# Fitting an antibody to a greasy loop among positive charges

The site on this plasmid stabilization system protein, from candidate phyla bacteria, posed a mixed chemical problem. One loop presented both greasy side chains and polar backbone, with lysine and arginines close by. An antibody Fv had to cover the greasy surface without stranding the polar groups. All structures and binding outcomes here were computed, and none were measured.

Target sequence: MYQIILEKKVQKFLLKHKGQPLVAQFRQALTQLALNPYQNNLDIKILVGLPHSYRLRIGKWRFLYEIIDEKIIINFFDAGAR

Starting antibody: VH: QVQLQQSGAELVKPGASVKLSCKASGYTYTNTYFYWVKQRPGQGLEWIGEIKLKNGKTNFNEKFKSKATLTVDKSSSTAYMQLSSLTSEDSAVYYCTRNDRRHYWGQGTLVTVSA VL: DIQMTQSPASLSVSVGETVTITCRASENIKNYLAWYQQKQGKSPQLLVYAASKLEDGVPSRFSGSGSGTQYSLKINSLQSEDFGSYYCQHDDDDSVTFGGGTKLEIK

Structure prediction before any mutation:
């Protein structure tokens, strides 16, 4: 089971939107990613411009993360609306 | 290791349709997209659209939305692009490409539309 | 949608010269930008990702730079194998955009 790390920018984004339904949807997505980051039904895209980065879309929000397999870590380092 | 093998060159008449294929071989992450790119002779690259192997979700460049139809066959890891109502403006090399932790391009398919 | 404006459209240079190619985005693209090289008759090949990081196997004479809306590819001490076309690319959630390309020709 992968450990989820949320960097400050992501934590601040979630706090800014506290109470919105999309926060619960994001947390459900984290549960799926922690179990298996490579097998899920999440809206994931790999952007060519970012090394080893994955984009998770939740409604109008997007989150960027990296997978550090040797440490069994998923690190979310960016969040925003688009 | 992923490789992308595209279908062979096409010579077709105006008004006809053509269906191009792009087969991914080797390990394939299904929750990412096949991208399609057009390049007319001596010109730049244009993105046509994309399709996700896992579920067939598509996004299109609006310019190509009525020209191109994208489908996938998950069991064979193959993406398809059908081009309809062909004109001379559709004569080009068409590439498929994937970003699956590494960047892969097919070899291209030449389509020639000639009366 | 984001527009990418690439310049120059073509450039005639000699081996050993230094070249800079630029790409401007219509809005801040946060370094989500790649550079490709395409040799005649071949598929494009990735040179630079994340605006400034070299793909494995790419010679160090290539470098990418920039931020926000303006990005550059620099080729120091051009070699004969460097002639061809160069493209910038941005991709996001719903779209992919290429610059118009730069054809690099031997003088």
């Amino acid at each position: 089971m992968y450990q989820i790390i949320l960097e400050k920018k992501v934590q601040k984004f979630l706090l800014k939107h506290k109470g919105q339904p999309l926060v619960a949807q994001f947390r459900q997505a984290l549960t799926q990613l922690a179990l298996n980051p490579y097998q899920n039904n999440l809206d994931i895209k790999i952007l060519v411009g970012l090394p080893h980065s994955y984009r998770l879309r939740i409604g109008k929000w997007r989150f960027l993360y990296e997978i550090i397999d040797e440490k069994i870590i998923i690190n979310f380092f960016d969040a925003g609306a688009r | 290791q992923v490789q992308l093998q595209q279908s062979g060159a096409e010579l077709v008449k105006p008004g006809a349709s053509v269906k191009l294929s792009c087969k991914a071989s080797g390990y394939t992450y299904t929750n990412t997209y096949f991208y399609w790119v057009k390049q007319r002779p001596g010109q730049g690259l244009e993105w046509i659209g994309e399709i996700k192997l896992k579920n067939g979700k598509t996004n299109f460049n609006e310019k190509f939305k009525s020209k191109a139809t994208l489908t996938v066959d998950k069991s064979s890891s193959t993406a398809y692009m059908q081009l309809s109502s062909l004109t001379s403006e559709d004569s080009a090399v068409y590439y498929c490409t994937r970003n699956d932790r590494r960047h892969y391009w097919g070899q291209g398919t030449l389509v020639t539309v000639s009366a | 949608d984001i527009q990418m404006t690439q310049s120059p459209a073509s450039l005639s240079v000699s081996v050993g010269e230094t070249v800079t190619i630029t790409c401007r985005a219509s809005e801040n693209i946060k370094n989500y930008l790649a550079w490709y090289q395409q040799k005649q008759g071949k598929s494009p090949q990735l040179l630079v990702y994340a605006a400034s990081k070299l793909e494995d196997g790419v010679p160090s004479r290539f470098s990418g730079s920039g931020s926000g809306t303006q990005y550059s590819l620099k080729i120091n001490s051009l070699q004969s194998e460097d002639f061809g076309s160069y493209y910038c690319q941005h991709d996001d959630d719903d779209s992919v955009t290429f610059g118009g390309g730069t054809k690099l020709e031997i003088k």

Residues are numbered sequentially along each chain, rather than by an antibody convention.

## Candidate 1

With phenylalanine in place of heavy-chain Asn99 and valine in place of light-chain Asp91, the candidate ranked worse than the start. Asn99 had hydrogen-bonded to the backbone of target Ile46 and Leu47, and Asp91 to that of Val48. Both replacements merely touched Val48, probably leaving backbone groups unsatisfied.

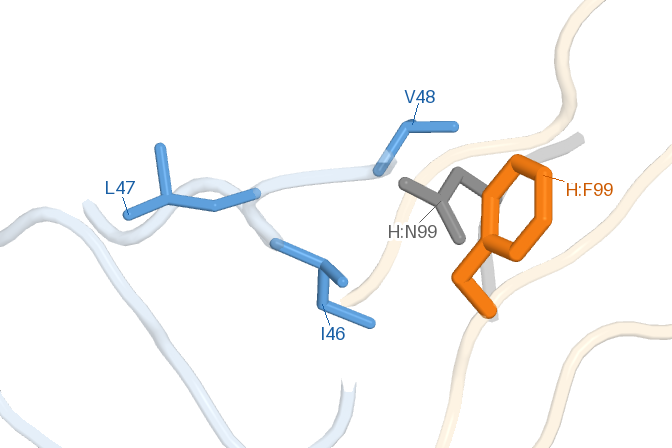
Phenylalanine in place of heavy-chain Asn99 near target Ile46, Leu47 and Val48, with the old side chain gray, the new orange and the target blue. In every panel, a dashed line is a polar contact in that particular model; the description keeps to bonds found in a majority of the models.

## Candidate 2

Tyrosine in place of heavy-chain Asn99 and arginine in place of light-chain Asp93 made a far poorer predicted binder, with no reliable pose. Asp93 had formed a salt bridge with target Arg55, so reversing its charge plausibly added repulsion to the loss of Asn99.

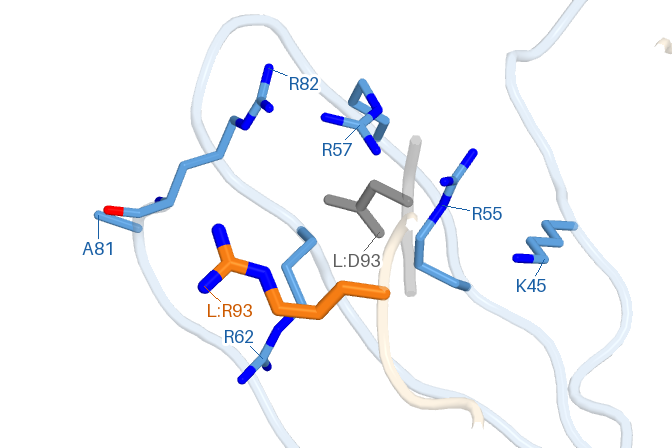
Arginine in place of light-chain Asp93, near target Lys45, Arg55, Arg57 and Arg62.

## Candidate 3

Valine went in place of both heavy-chain Lys52 and light-chain Asp91, and predicted affinity fell. Val91 touched target Leu47, Val48 and Leu50, but the backbone hydrogen bonds from Asp91 to Val48 and Lys52 to Ile44 disappeared. Extra greasy contact apparently did not compensate.

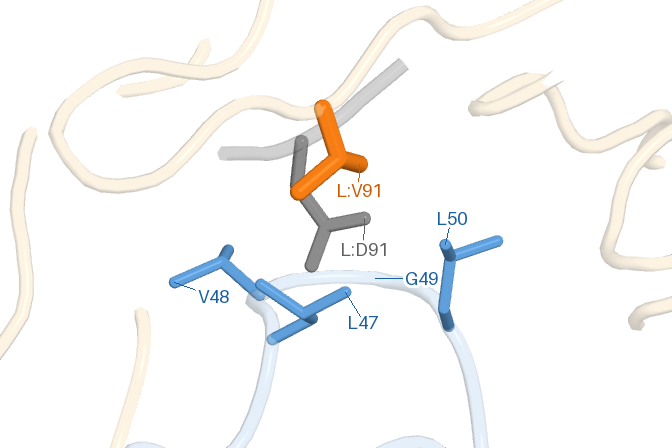
Valine in place of light-chain Asp91 beside target Leu47 through Leu50, with the old binder overlaid on the new pose.

## Candidate 4

This candidate carried lysine in place of heavy-chain Tyr29, arginine in place of light-chain Tyr32 and histidine in place of light-chain Tyr49. It ranked far worse, and its placement was uncertain. The tyrosines had covered target Tyr38, Ile46, Leu47, Leu50 and Pro51, among others; losing them together may have removed too much support.

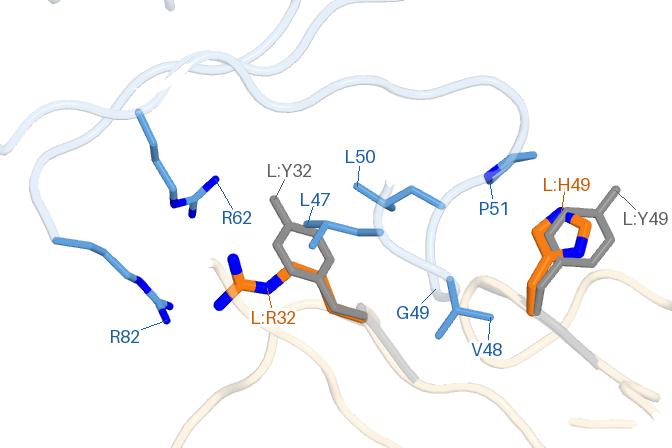
Arginine and histidine in place of light-chain Tyr32 and Tyr49, overlaid on the earlier pose near target Leu50, Pro51 and Arg62.

## Candidate 5

Leucine in place of light-chain Ala50 and glutamate in place of light-chain Asp93 raised predicted affinity. The leucine traded a backbone hydrogen bond with target Gly49 for contact with target Leu50. The longer acid kept its bridge to Arg55 and also reached Arg57 and Arg62. Either could have helped, and both entered the working design.

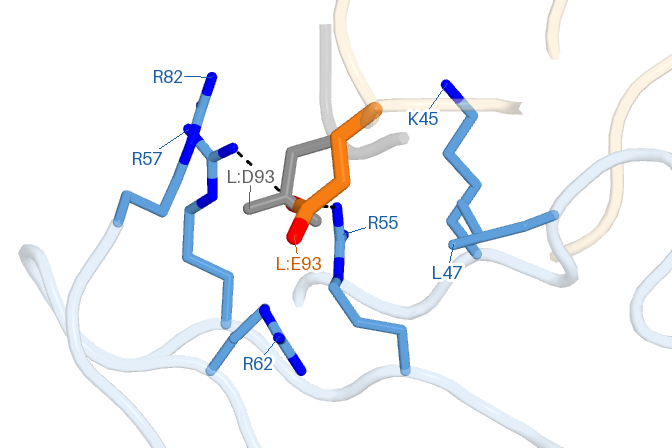
Glutamate in place of light-chain Asp93, near target Arg55, Arg57 and Arg62.

## Candidate 6

Glycine in place of both heavy-chain Asp100 and light-chain Tyr32, with aspartate in place of light-chain Glu55, was far inferior by the score. No dependable pose emerged. Asp100 had only grazed the target, but Tyr32 had lain against target Leu50 and Leu64 and hydrogen-bonded to Asp78, while Glu55 had bonded to His52. Lost contacts and looser loops were both plausible causes.

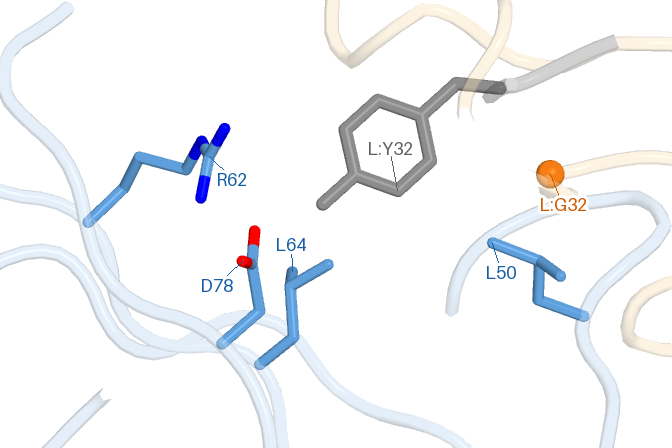
Glycine in place of light-chain Tyr32, near target Leu50, Leu64 and Asp78.

## Candidate 7

With phenylalanine in place of heavy-chain Tyr27 and aspartate back in place of light-chain Glu93, the candidate ranked better and became the working design. Tyr27 had brushed target Tyr38, whereas Phe27 made no lasting contact. Asp93 bridged to Arg55 and Arg57 but lost the bridge to Arg62. These contacts did not readily explain the gain.

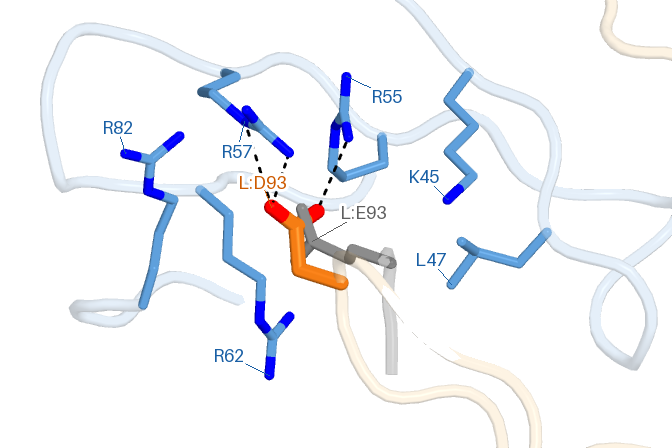
Aspartate in place of light-chain Glu93, near target Arg55, Arg57 and Arg62.

## Candidate 8

Histidine went in place of heavy-chain Tyr35 and light-chain Asp91, and glycine in place of light-chain Asp93. Predicted affinity decreased sharply. His35 lost the tyrosine's contact with target Lys45 and its bond to the Ile46 backbone. His91 kept the backbone bond to Val48 but not Gly49, and Gly93 offered the arginines no charge. Any of these losses could have contributed.

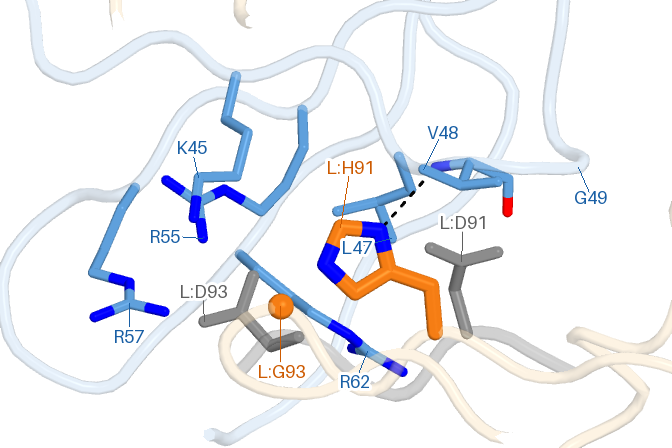
Histidine and glycine in place of light-chain Asp91 and Asp93, near target Lys45, Val48, Arg55 and Arg57.

## Candidate 9

Histidine in place of heavy-chain Tyr35, plus leucine in place of both light-chain Ala34 and Tyr49, gave a much poorer predicted binder that could not be placed with confidence. Ala34 had sat against target Gly49, where leucine may have been too bulky. The tyrosines that met target Ile46 and His52 were also gone.

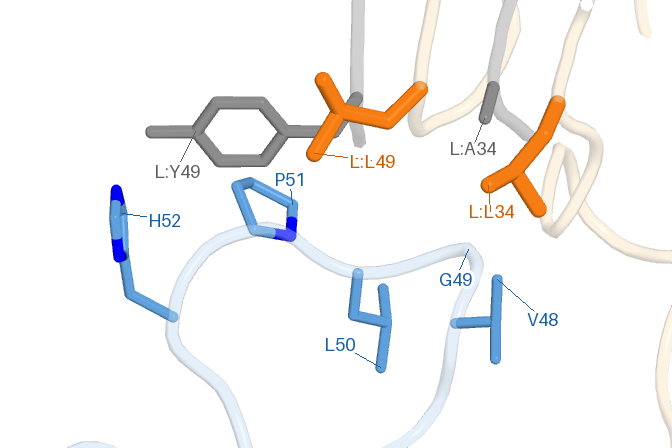
Leucine in place of light-chain Ala34 and Tyr49, near target Gly49, Pro51 and His52.

## Candidate 10

Lysine in place of heavy-chain Arg101, alanine in place of heavy-chain His103 and arginine in place of light-chain Tyr32 increased predicted affinity. Lys101 preserved the links to target Tyr38, His52 and Asp69, while Ala103 gave up Val48 but still touched Pro51. Arg32 turned a hydrogen bond with Asp78 into a salt bridge.

All three joined the working design. Arg32 had also appeared in candidate 4, so its effect evidently depended on context, or the other substitutions there had caused the drop.

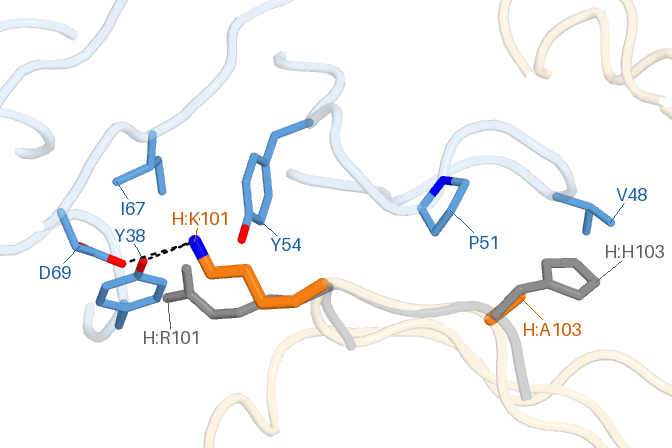
Lysine and alanine in place of heavy-chain Arg101 and His103, near target Tyr38, Val48, Pro51 and Asp69.

## Candidate 11

With serine in place of light-chain Glu55 and glutamate in place of light-chain Asp92, predicted affinity fell steeply. Asp92 had made no stable contact, and Glu92 gained a salt bridge to target Arg82. However, Ser55 lost the hydrogen bond to target His52, and heavy-chain Lys101 lost its bond to Tyr38. Those losses may have outweighed the new bridge.

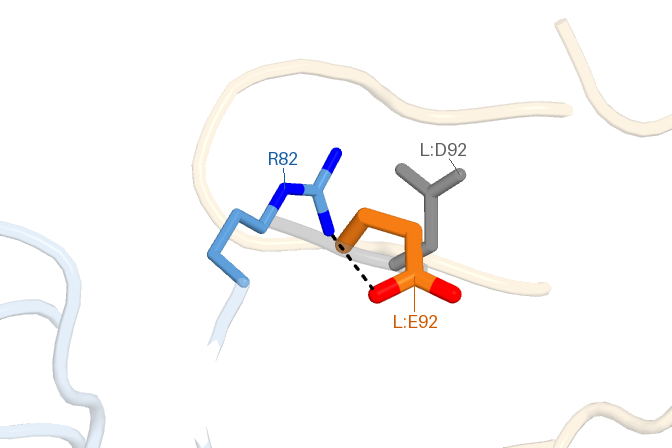
Glutamate in place of light-chain Asp92, near target Arg82.

## Candidate 12

Phenylalanine in place of heavy-chain Tyr29 and glutamate in place of heavy-chain Asn99 ranked far worse. Phe29 retained the contacts with target Tyr38, Ile46 and Tyr54. Glu99 lost Pro51 and the bond to the Leu47 backbone, making it the likelier cause: a charged carboxylate lacks asparagine's hydrogen-bond donor.

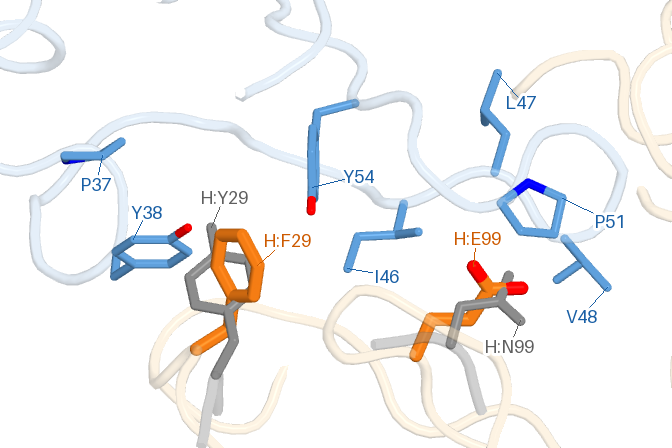
Phenylalanine and glutamate in place of heavy-chain Tyr29 and Asn99, near target Tyr38, Ile46, Leu47 and Pro51.

## Candidate 13

Restoring arginine in place of heavy-chain Lys101 and histidine in place of heavy-chain Ala103 proved inferior by the score. Arg101 kept lysine's polar links, but His103 left target Pro51 and only skimmed Val48 and Gly49. Since light-chain Arg32 remained, the smaller heavy-chain pair appeared useful in its own right, though its members were not separated.

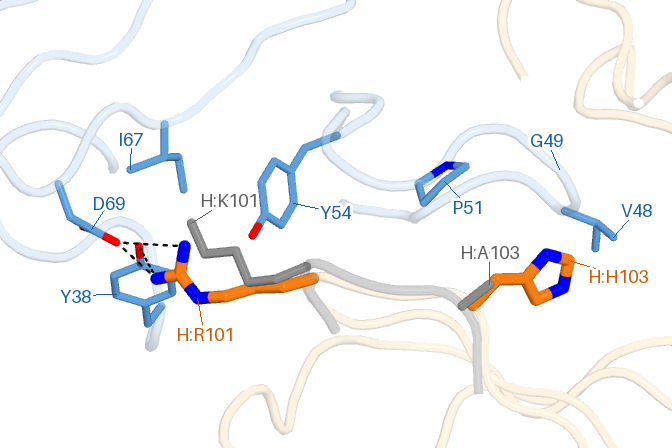
Arginine and histidine in place of heavy-chain Lys101 and Ala103, near target Tyr38, Val48, Pro51 and Asp69.

## Candidate 14

Isoleucine in place of light-chain Tyr49 and phenylalanine in place of light-chain Leu50 made a far poorer predicted binder. Both touched target Pro51, but position 49 lost His52 and the pose shifted. Heavy-chain Tyr35 and Asn99 lost their bonds to the target backbone, suggesting that the new shapes had unseated the loop.

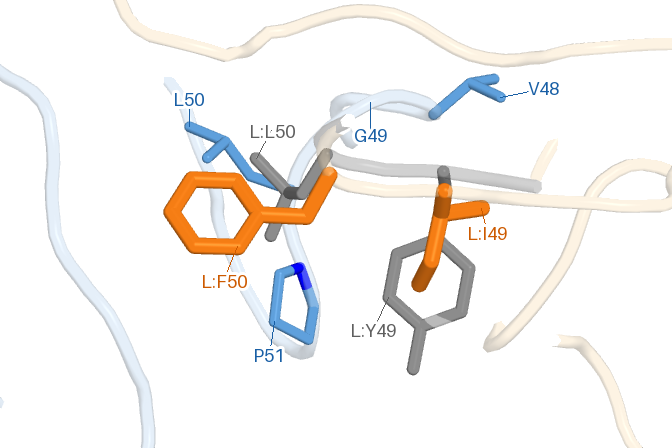
Isoleucine and phenylalanine in place of light-chain Tyr49 and Leu50 near target Leu50 and Pro51, with the old binder overlaid on the new pose.

## Candidate 15

With arginine in place of heavy-chain Asn99 and isoleucine in place of light-chain Leu50, predicted affinity decreased greatly, and no trustworthy pose was found. Asn99 had fitted against target Ile46, Leu47 and Pro51, where a long cation probably fitted badly. Isoleucine may also have disturbed the contact with target Leu50.

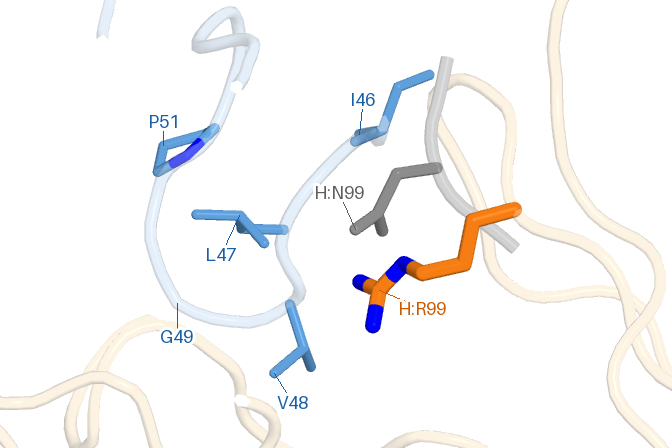
Arginine in place of heavy-chain Asn99, near target Ile46, Leu47, Val48 and Pro51.

## What this target wants

Candidate 10 was the best overall and ranked far better than the start, with a confidently predicted interface. It carried heavy-chain Phe27, Lys101 and Ala103, and light-chain Arg32 and Leu50.

Final antibody: VH: QVQLQQSGAELVKPGASVKLSCKASGFTYTNTYFYWVKQRPGQGLEWIGEIKLKNGKTNFNEKFKSKATLTVDKSSSTAYMQLSSLTSEDSAVYYCTRNDKRAYWGQGTLVTVSA VL: DIQMTQSPASLSVSVGETVTITCRASENIKNRLAWYQQKQGKSPQLLVYLASKLEDGVPSRFSGSGSGTQYSLKINSLQSEDFGSYYCQHDDDDSVTFGGGTKLEIK

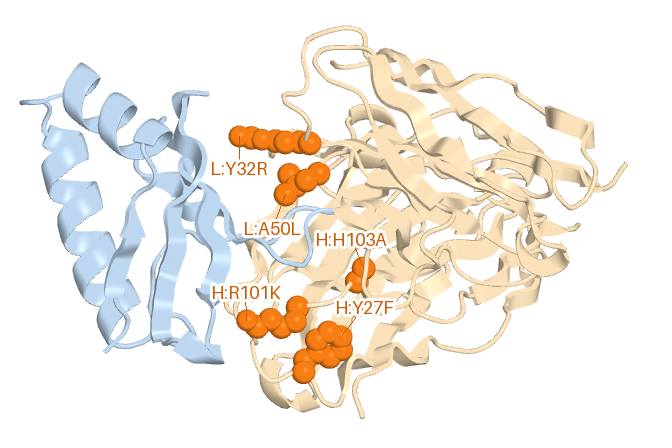
The final complex, with the target pale blue, the binder pale orange and side chains differing from the start as orange spheres.

The predictions favored polar partners for the backbone of target Ile46 through Val48: heavy-chain Tyr35 and Asn99, and light-chain Asp91. Greasy cover came from heavy-chain Tyr29 and Ala103 and light-chain Leu50, while light-chain Tyr49 and Glu55 met target His52.

Around that core, they favored matched charges. Heavy-chain Glu50 and light-chain Asp93 faced target Lys45, with Asp93 also reaching Arg55 and Arg62. Heavy-chain Lys101 and light-chain Arg32 paired with target Asp69 and Asp78.

Although the substitutions always came in groups, the predictions argued against bulky or charged replacements for heavy-chain Asn99, replacing light-chain Tyr49, removing the acid at light-chain 93, and trading the polar side chains that held the loop's backbone for greasy ones.